The target is an outer membrane protein beta-barrel domain-containing protein from Bacteroidota.

Target sequence: MKHALTALLFAITLSAFGQASVAYYPFNNLITVSTNADRAFWVDARVQTNTVFGSLSTTICPMVNVARKAQVNYYTGLGVRFNALNGIDDRDVLEGYSLHVGVRIKPLLMVPNLRVAFELAPYSRKDFKTGNLQSFLGLVYQFSKK

Starting minibinder sequence: DEFFILAFIFQLADNEQQYRHYQEMLEELQEMRARGEGGEEVEERIREVRRMLRMMRRPMATIREILRVLLIRHHN

Backbone model:
């Protein structure tokens, strides 16, 4: 509970300085907050909004924009998924790892802060015995003062 | 339209894989119940998985409908 409020307050603070983005991926029930995603290096924090069994799954993703063009950014990155609630129950906090490859595009030239994101992210549990290919399609608002 | 058609195809595939995963989980839980294992905890897990399966059906139907519309427009 309080970690979600802290993340929200952090996102509001970053947005006031124009150094953040927020995104919603409706088909994955995922809300994200990142540092300025127009820079070469950025970090994305992702929180699942609907979970089975009462867990709170969070992924931290360092990202690199490998090509930045006027209407599209191509990016790649790594993800580490963890669940802090597992630490309370003496379970492993670390759940797994993922690789991320994606694009963020500006579909409306008149509204450049609004972006559409499409991303593929192969995921593996930490034991490397199971995994799947994740797909993310969502809407991004990039806060920008500059 | 080609970007969005591709994006929704991948998203549908991901959602379908997740749906199958929960179906398998339900089958395992139902086998545990049939063996007489479980009591309240297994019953609660069965209810949660069934709820998740019901909740996933609408998003997948939405994606399929969007793809149908986009494919019609792409061919025209």
């Amino acid at each position: 509970m309080k970690h979600a409020l802290t993340a929200l307050l952090f996102a509001i603070t970053l947005s006031a300085f124009g150094q953040a983005s927020v995104a919603y991926y409706p088909f994955n029930n995922l809300i994200t907050v990142s540092t300025n995603a127009d820079r070469a290096f950025w970090v994305d924090a992702r929180v699942q909004t609907n979970t089975v069994f009462g867990s709170l799954s969070t992924t931290i993703c360092p990202m690199v924009n490998v090509a930045r063009k006027a209407q599209v950014n191509y990016y790649t990155g790594l993800g580490v998924r963890f669940n802090a609630l597992n630490g309370i129950d003496d379970r492993d906090v670390l759940e797994g790892y993922s690789l991320h490859v994606g694009v963020r595009i500006k579909p409306l030239l008149m509204v450049p802060n609004l972006r559409v994101a499409f991303e593929l992210a192969p995921y593996s549990r930490k034991d490397f015995k199971t995994g799947n290919l994740q797909s993310f399609l969502g809407l991004v608002y990039q806060f920008s003062k500059k | 339209d080609e970007f969005f058609i591709l994006a929704f195809i991948f998203q549908l595939a991901d959602n379908e894989q997740q749906y199958r995963h929960y179906q398998e989980m339900l089958e395992e839980l139902q086998e545990m119940r049939a063996r007489g294992e479980g009591g309240e905890e297994v019953e609660e897990r069965i209810r949660e998985v069934r709820r998740m399966l019901r909740m996933m059906r609408r998003p997948m139907a939405t994606i399929r409908e969007i793809l149908r519309v986009l494919l019609i427009r792409h061919h025209n």

All structures and binding outcomes here are computed predictions, not laboratory measurements.

## Mutant 1: position 59

Q: Binder P59, in helix 2, only grazes target loop residue F27. Could changing P to H at position 59 cost the binder some grip?

A: No, the predicted grip tightens, and this mutant becomes the current lead. H59 rests against F27, while binder D14, V49 and M55 gain contacts with target N28, F53 and N29, respectively. The histidine ring probably offers F27 more surface, and removing proline may also steady the helix.

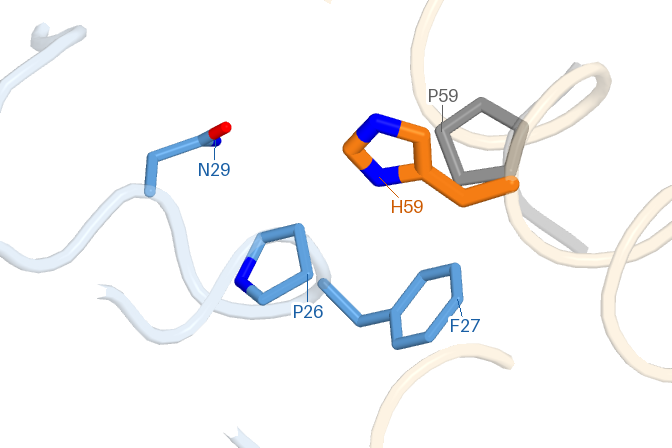
P to H at position 59, with the old side chain gray, the new one orange, and target P26, F27 and N29 blue. Here and below, any dashes link polar atoms that lie close in one sampled model; the description keeps to bonds found in a majority of the models.

## Mutant 2: position 10

Q: Binder F10, in helix 1, lies against target strand residues F118 and L120. If we change F to Y at position 10, does the binder hold on any differently?

A: Yes, it is predicted to lose some hold, so F10 stays. Tyrosine reaches the same partners, but its polar hydroxyl may be unwelcome on this greasy patch.

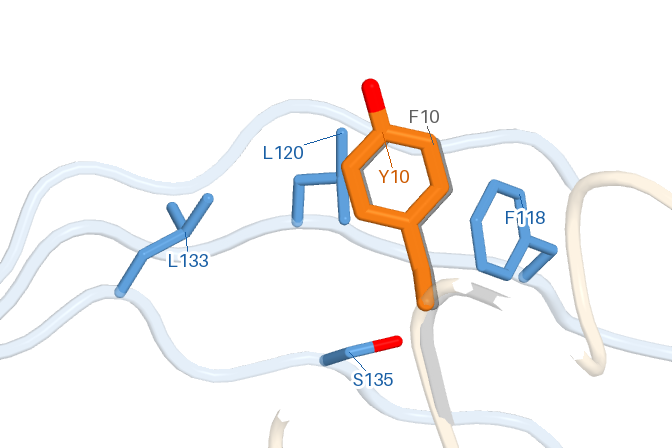
F to Y at position 10, with target F118, L120, L133 and S135.

## Mutant 3: position 34

Q: Binder A34, in helix 1, has no lasting contact with the target. With A to E at position 34, does the mutant bind more tightly than the current lead?

A: No, about as tightly in the prediction, and the change is not kept. Glutamate finds no partner either, which probably explains why its charge matters so little.

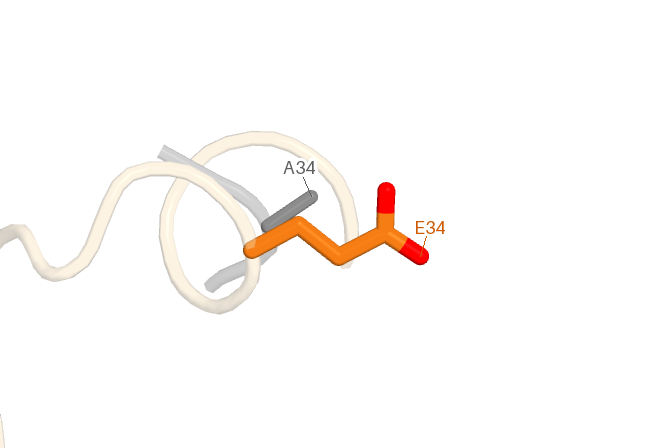
A to E at position 34, with no target residue close enough to draw.

## Mutant 4: position 63

Q: Binder I63, in helix 2, sits against target F27. Could I to Y at position 63 loosen the grip?

A: Yes, the predicted grip loosens sharply, and I63 stays. The mutant cannot be placed reliably on the target, so its contacts are unknown. Perhaps the long tyrosine does not fit where the compact isoleucine does.

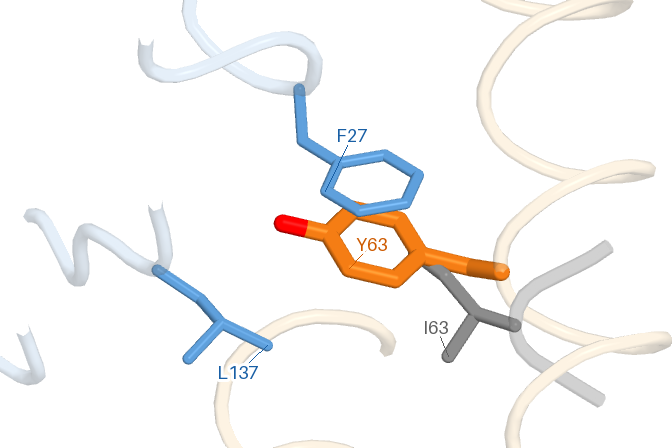
I to Y at position 63, with target F27 and L137.

## Mutant 5: position 8

Q: Binder F8, in helix 1, touches both target F27 and L137. If we change F to M at position 8, is the hold any different?

A: Yes, the modelled hold weakens, so we keep F8. Methionine still meets L137 but loses F27. A broad aromatic ring seems better at bridging loop and strand than a slim, flexible chain.

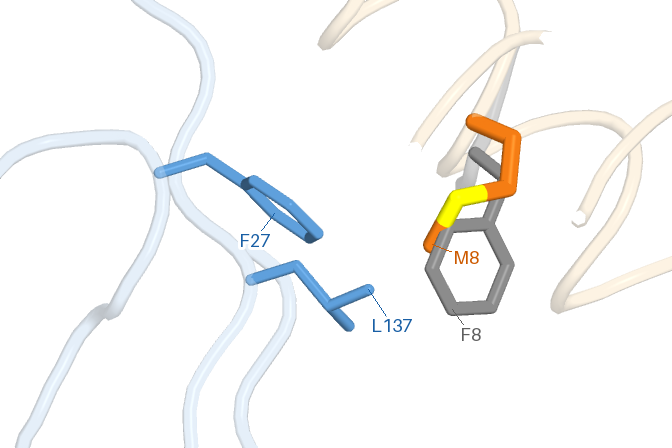
F to M at position 8, with target F27 and L137.

## Mutant 6: positions 7 and 10

Q: In helix 1, binder A7 nestles against target F118 and L137, and binder F10 against F118 and L120. Do A to L at position 7 and F to K at position 10 together make binding tighter?

A: No, predicted binding is far weaker, and both changes are dropped. No dependable arrangement of the complex emerges. Leucine may crowd a tight space, or lysine may bring charge onto a hydrophobic patch; this pair cannot separate the two.

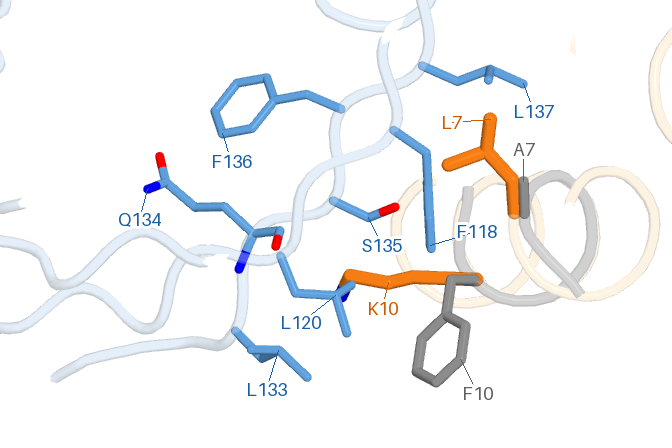
A to L at position 7 and F to K at position 10, laid onto the earlier design's pose, with target residues including F118, L120 and L137.

## Mutant 7: position 22

Q: Binder Y22, in helix 1, leans on target loop residue V52. Could W in its place, Y to W at position 22, cost some grip?

A: No, the computed grip stays much as before, and the current lead keeps Y22. Tryptophan also leans on V52 and finds no further partner, so the larger ring apparently adds little.

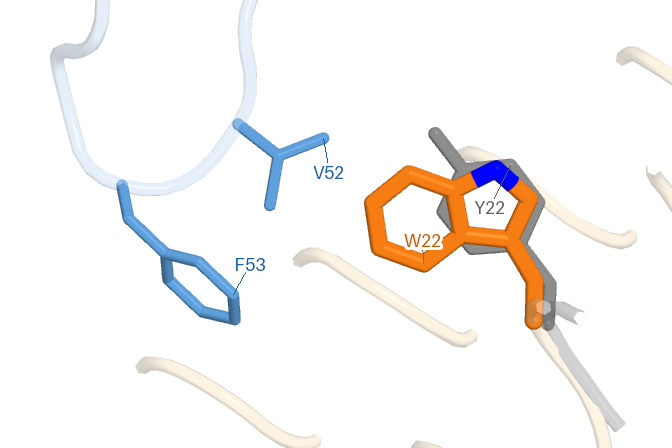
Y to W at position 22, with target V52 and F53.

## Mutant 8: position 3

Q: Binder F3, early in helix 1, contacts target strand residues V103 and F118. If we change F to L at position 3, does the binder hold on differently?

A: Yes, it is expected to hold less well, and F3 remains. Leucine keeps F118 but loses V103. Both side chains are hydrophobic, so the likely difference is the ring's greater reach.

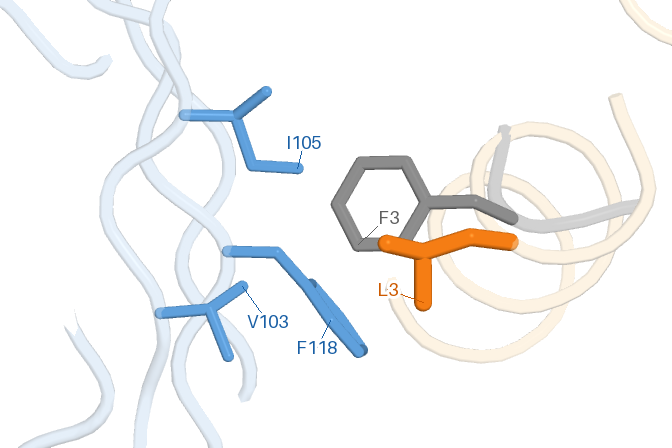
F to L at position 3, with target V103, I105 and F118.

## Mutant 9: position 11

Q: Binder Q11, in helix 1, touches target F27 and hydrogen-bonds to N28 and the backbone of S135 and L137. With Q to F at position 11, does the mutant bind more tightly than the current lead?

A: No, it is predicted to bind far less tightly, with no trustworthy placement, so Q11 stays. Glutamine's amide both donates and accepts hydrogen bonds. Phenylalanine cannot replace those bonds and probably leaves the target's polar groups covered but unpaired.

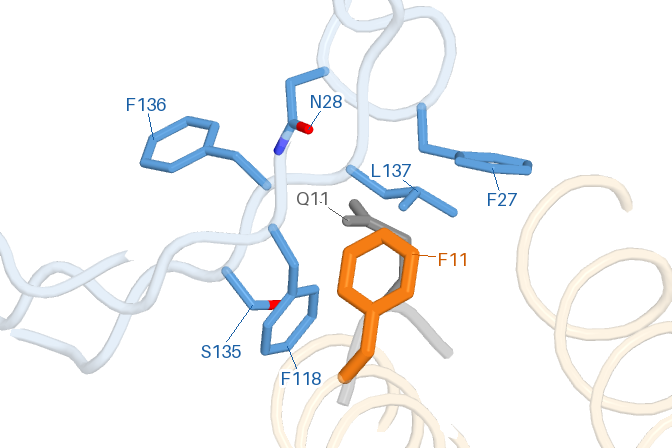
Q to F at position 11, with target residues including F27, N28, S135 and L137.

## Mutant 10: position 45

Q: Binder R45, in helix 2, lies against target loop residue F53. Could R to A at position 45 cost the binder some grip?

A: No, the predicted grip is about the same, and the change is not adopted. Alanine still touches F53, although binder V49 no longer does. Arginine's length and charge both appear dispensable here.

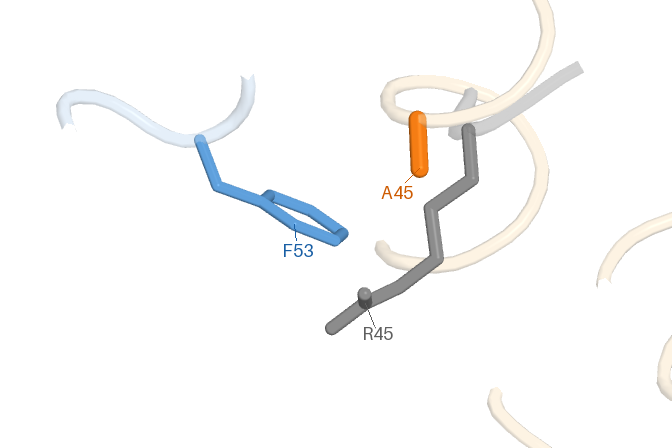
R to A at position 45, with target F53.

## Mutant 11: position 63

Q: Binder I63 offers target F27 a hydrocarbon surface from helix 2. If we change I to D at position 63, does the hold differ?

A: Yes, the computed hold falls steeply, and we retain I63. The binder's position is too uncertain to read contacts from, but a short, charged aspartate is plausibly a poor partner for F27. Taken with the tyrosine mutant, this suggests that both shape and hydrophobicity matter.

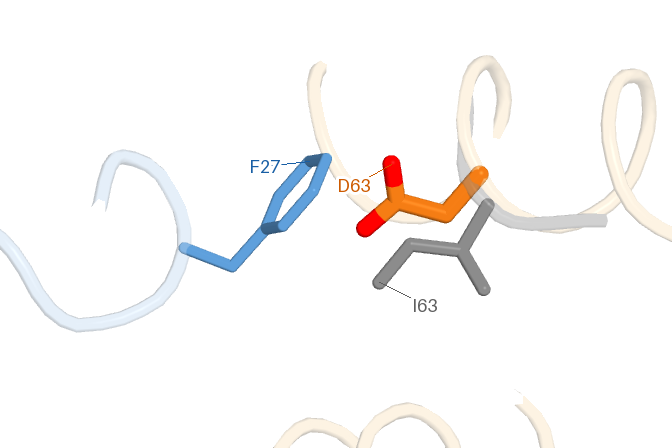
I to D at position 63, laid onto the earlier design's pose, with target F27.

## Mutant 12: position 14

Q: Binder D14, in helix 1, hydrogen-bonds to target N28 and touches S135. Does D to Y at position 14 give tighter binding than the current lead?

A: Yes, predicted binding is tighter, and the change is carried forward. Y14 gives up the N28 bond and lies along target L133 and Q134. Binder Q11 gains a backbone hydrogen bond with target S135, binder N15 bonds to the backbone of target F27, and binder M52 meets target T51. The ring probably covers more of the strand and helps the binder settle.

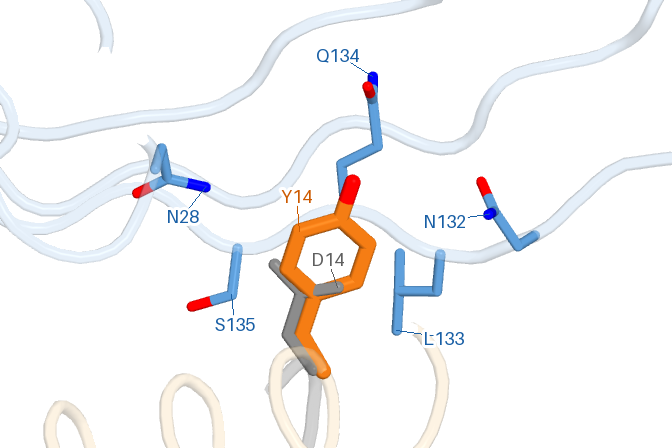
D to Y at position 14, with target N28, N132, L133, Q134 and S135.

## Mutant 13: position 4

Q: Binder F4, in helix 1, only brushes target strand residues I105 and V116. Could F to Y at position 4 weaken the grip?

A: No, the modelled grip tightens, and Y4 joins the current lead. It now sits properly against I105, which may account for the gain. The hydroxyl shows no hydrogen bond to the target, so its role is unclear.

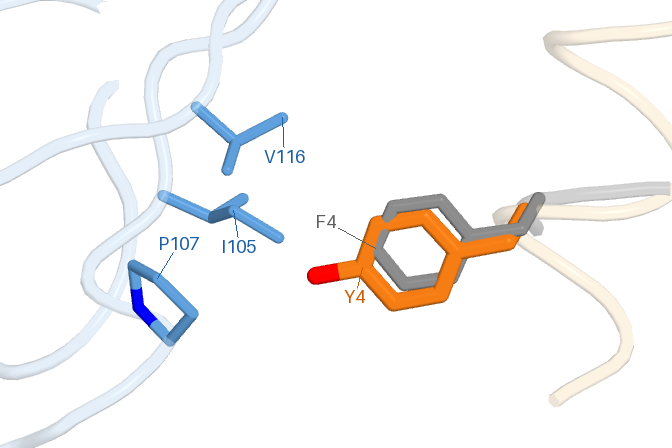
F to Y at position 4, with target I105, P107 and V116.

## Mutant 14: position 48

Q: Binder E48, in helix 2, rests against target F53 and hydrogen-bonds to its backbone. If we change E to D at position 48, does the binder hold on any differently?

A: Yes, it loses hold in the prediction, so E48 stays. Aspartate merely skims target V52 and F53, the hydrogen bond is gone, and binder V49 loses F53 too. With the charge unchanged, the likely problem is a side chain one carbon too short.

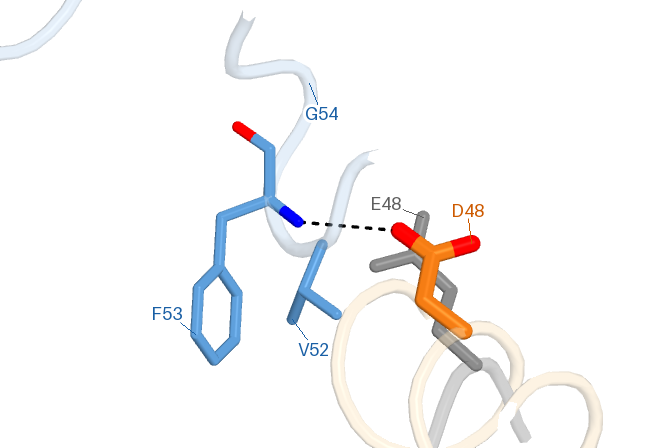
E to D at position 48, with target V52, F53 and G54.

## Mutant 15: position 59

Q: Binder H59, in helix 2, rests against target F27. With H to R at position 59, does the mutant bind more tightly?

A: No, it is predicted to bind less tightly, and H59 remains. Arginine keeps F27 and adds hydrogen bonds to target N29 and the backbone of P26. However, binder N15 and T62 both lose their contacts with F27, suggesting that the new bonds come at the expense of the surrounding fit.

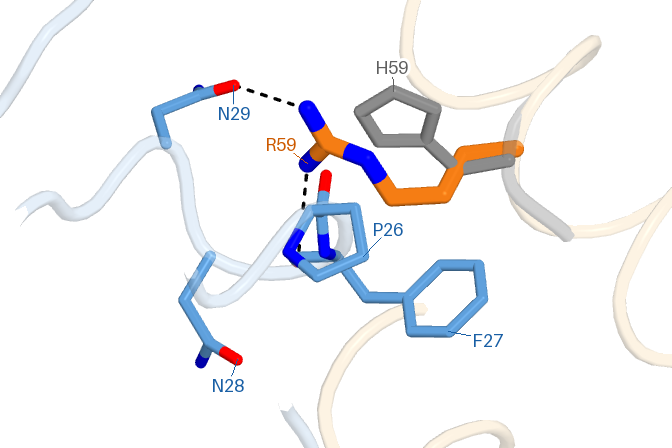
H to R at position 59, with target P26, F27, N28 and N29.

## Mutant 16: position 18

Q: Binder Q18, in helix 1, hydrogen-bonds to target strand residue N132. Could Q to H at position 18 cost some grip?

A: Yes, the predicted grip loosens greatly, and the change is discarded. Without a reliable bound structure, contacts cannot explain the drop. One possibility is that a rigid ring fits poorly where a flexible chain can adjust.

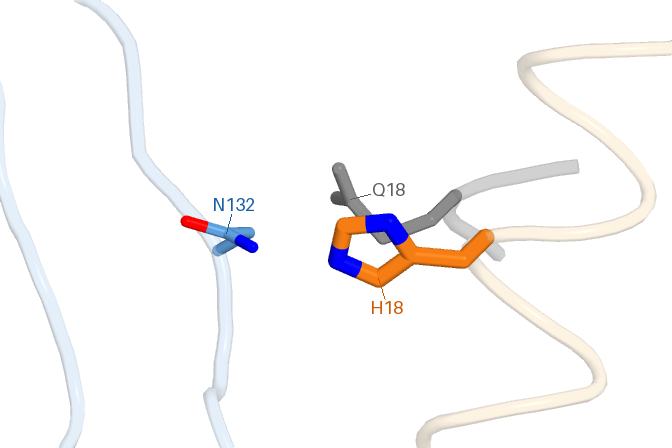
Q to H at position 18, with target N132.

## Mutant 17: positions 45 and 51

Q: In helix 2, binder R45 touches target F53, while binder R51 has no consistent target partner. If we change R to K at position 45 and R to F at position 51, is the hold different?

A: Yes, the computed hold is far weaker, the placement is uncertain, and neither change is kept. Because position 45 tolerates alanine, suspicion leans toward the phenylalanine, but neither change is tested alone.

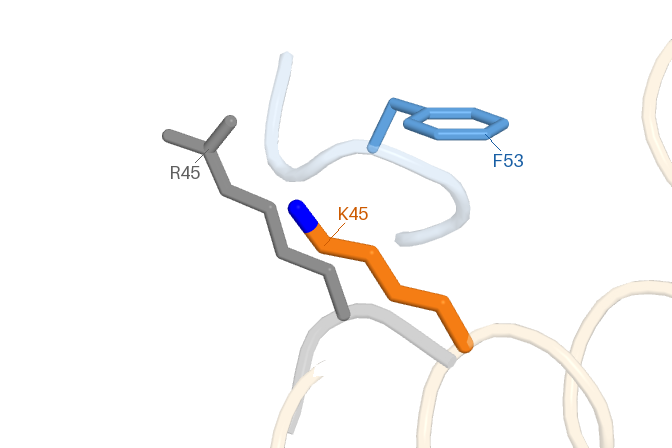
R to K at position 45, with target F53.

## Mutant 18: positions 10 and 51

Q: Binder F10, in helix 1, covers target F118 and L120, while binder R51, in helix 2, lacks a regular contact. Do F to M at position 10 and R to K at position 51 tighten binding?

A: No, predicted binding weakens, and the current lead stands. M10 keeps both partners, and K51 gains none. Methionine may cover the patch less fully than a ring, though the lysine could also contribute.

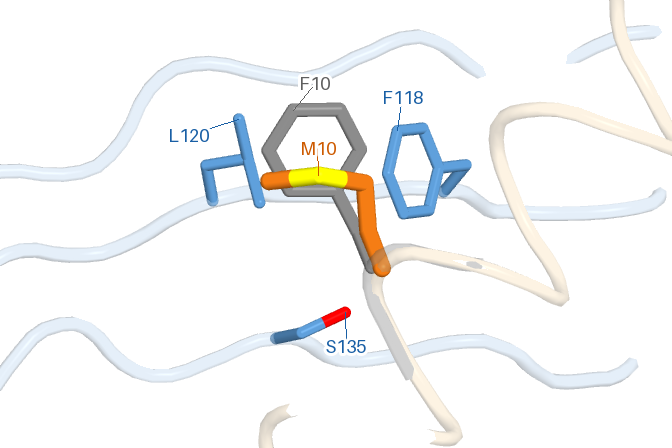
F to M at position 10, with target F118, L120 and S135.

## Mutant 19: positions 18 and 27

Q: In helix 1, binder Q18 hydrogen-bonds to target N132, and binder E27 makes no persistent target contact. Could Q to R at position 18 and E to R at position 27 cost some grip?

A: No, the predicted grip tightens, and both changes are kept. R18 only grazes N132, without the hydrogen bond, and R27 finds no partner, so these contacts do not explain the gain. A shift toward positive charge might help, but neither change can be credited alone.

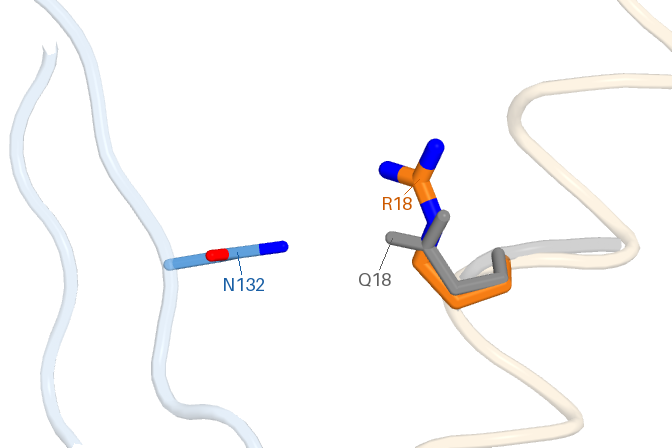
Q to R at position 18, with target N132.

## What the target wants

Mutant 19 is the best design overall, predicted to bind far better than the start, with a confidently modelled interface. It carries F to Y at position 4, D to Y at position 14, Q to R at position 18, E to R at position 27 and P to H at position 59.

Final sequence: DEFYILAFIFQLAYNEQRYRHYQEMLRELQEMRARGEGGEEVEERIREVRRMLRMMRRHMATIREILRVLLIRHHN

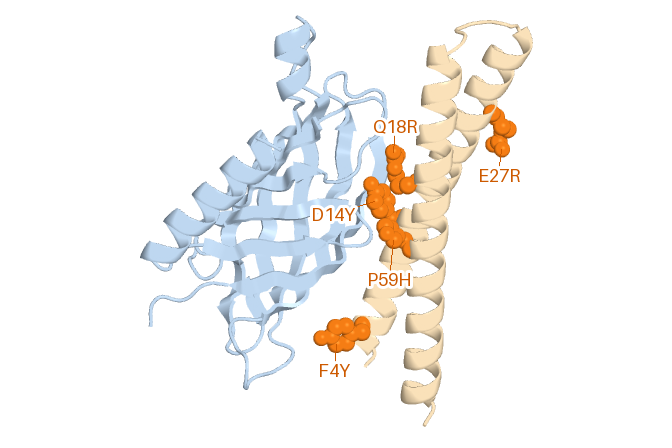
The final complex, with the target pale blue, the binder pale orange, and side chains that differ from the start as orange spheres.

Along the target's strands, the predictions favor an aromatic face on binder helix 1: phenylalanine at positions 3, 8 and 10, and tyrosine at 4 and 14. Amid these rings, they favor Q11, whose amide bonds to the target's backbone, and possibly a small residue at 7, although that position is never changed alone.

At the target's loops, they favor binder H59 and the compact, hydrophobic I63 against target F27, and binder E48, long enough to reach the backbone of target F53. Binder positions 22, 34 and 45 tolerate the single changes tried, and the arginines at 18 and 27 are supported only as a pair.

The predictions argue against histidine at 18, phenylalanine at 11, tyrosine or aspartate at 63, a hydroxyl on the ring at 10, and trading the rings at 3 and 8 for slimmer chains. They also favor preserving the fit around target F27 over the extra hydrogen bonds of arginine at 59.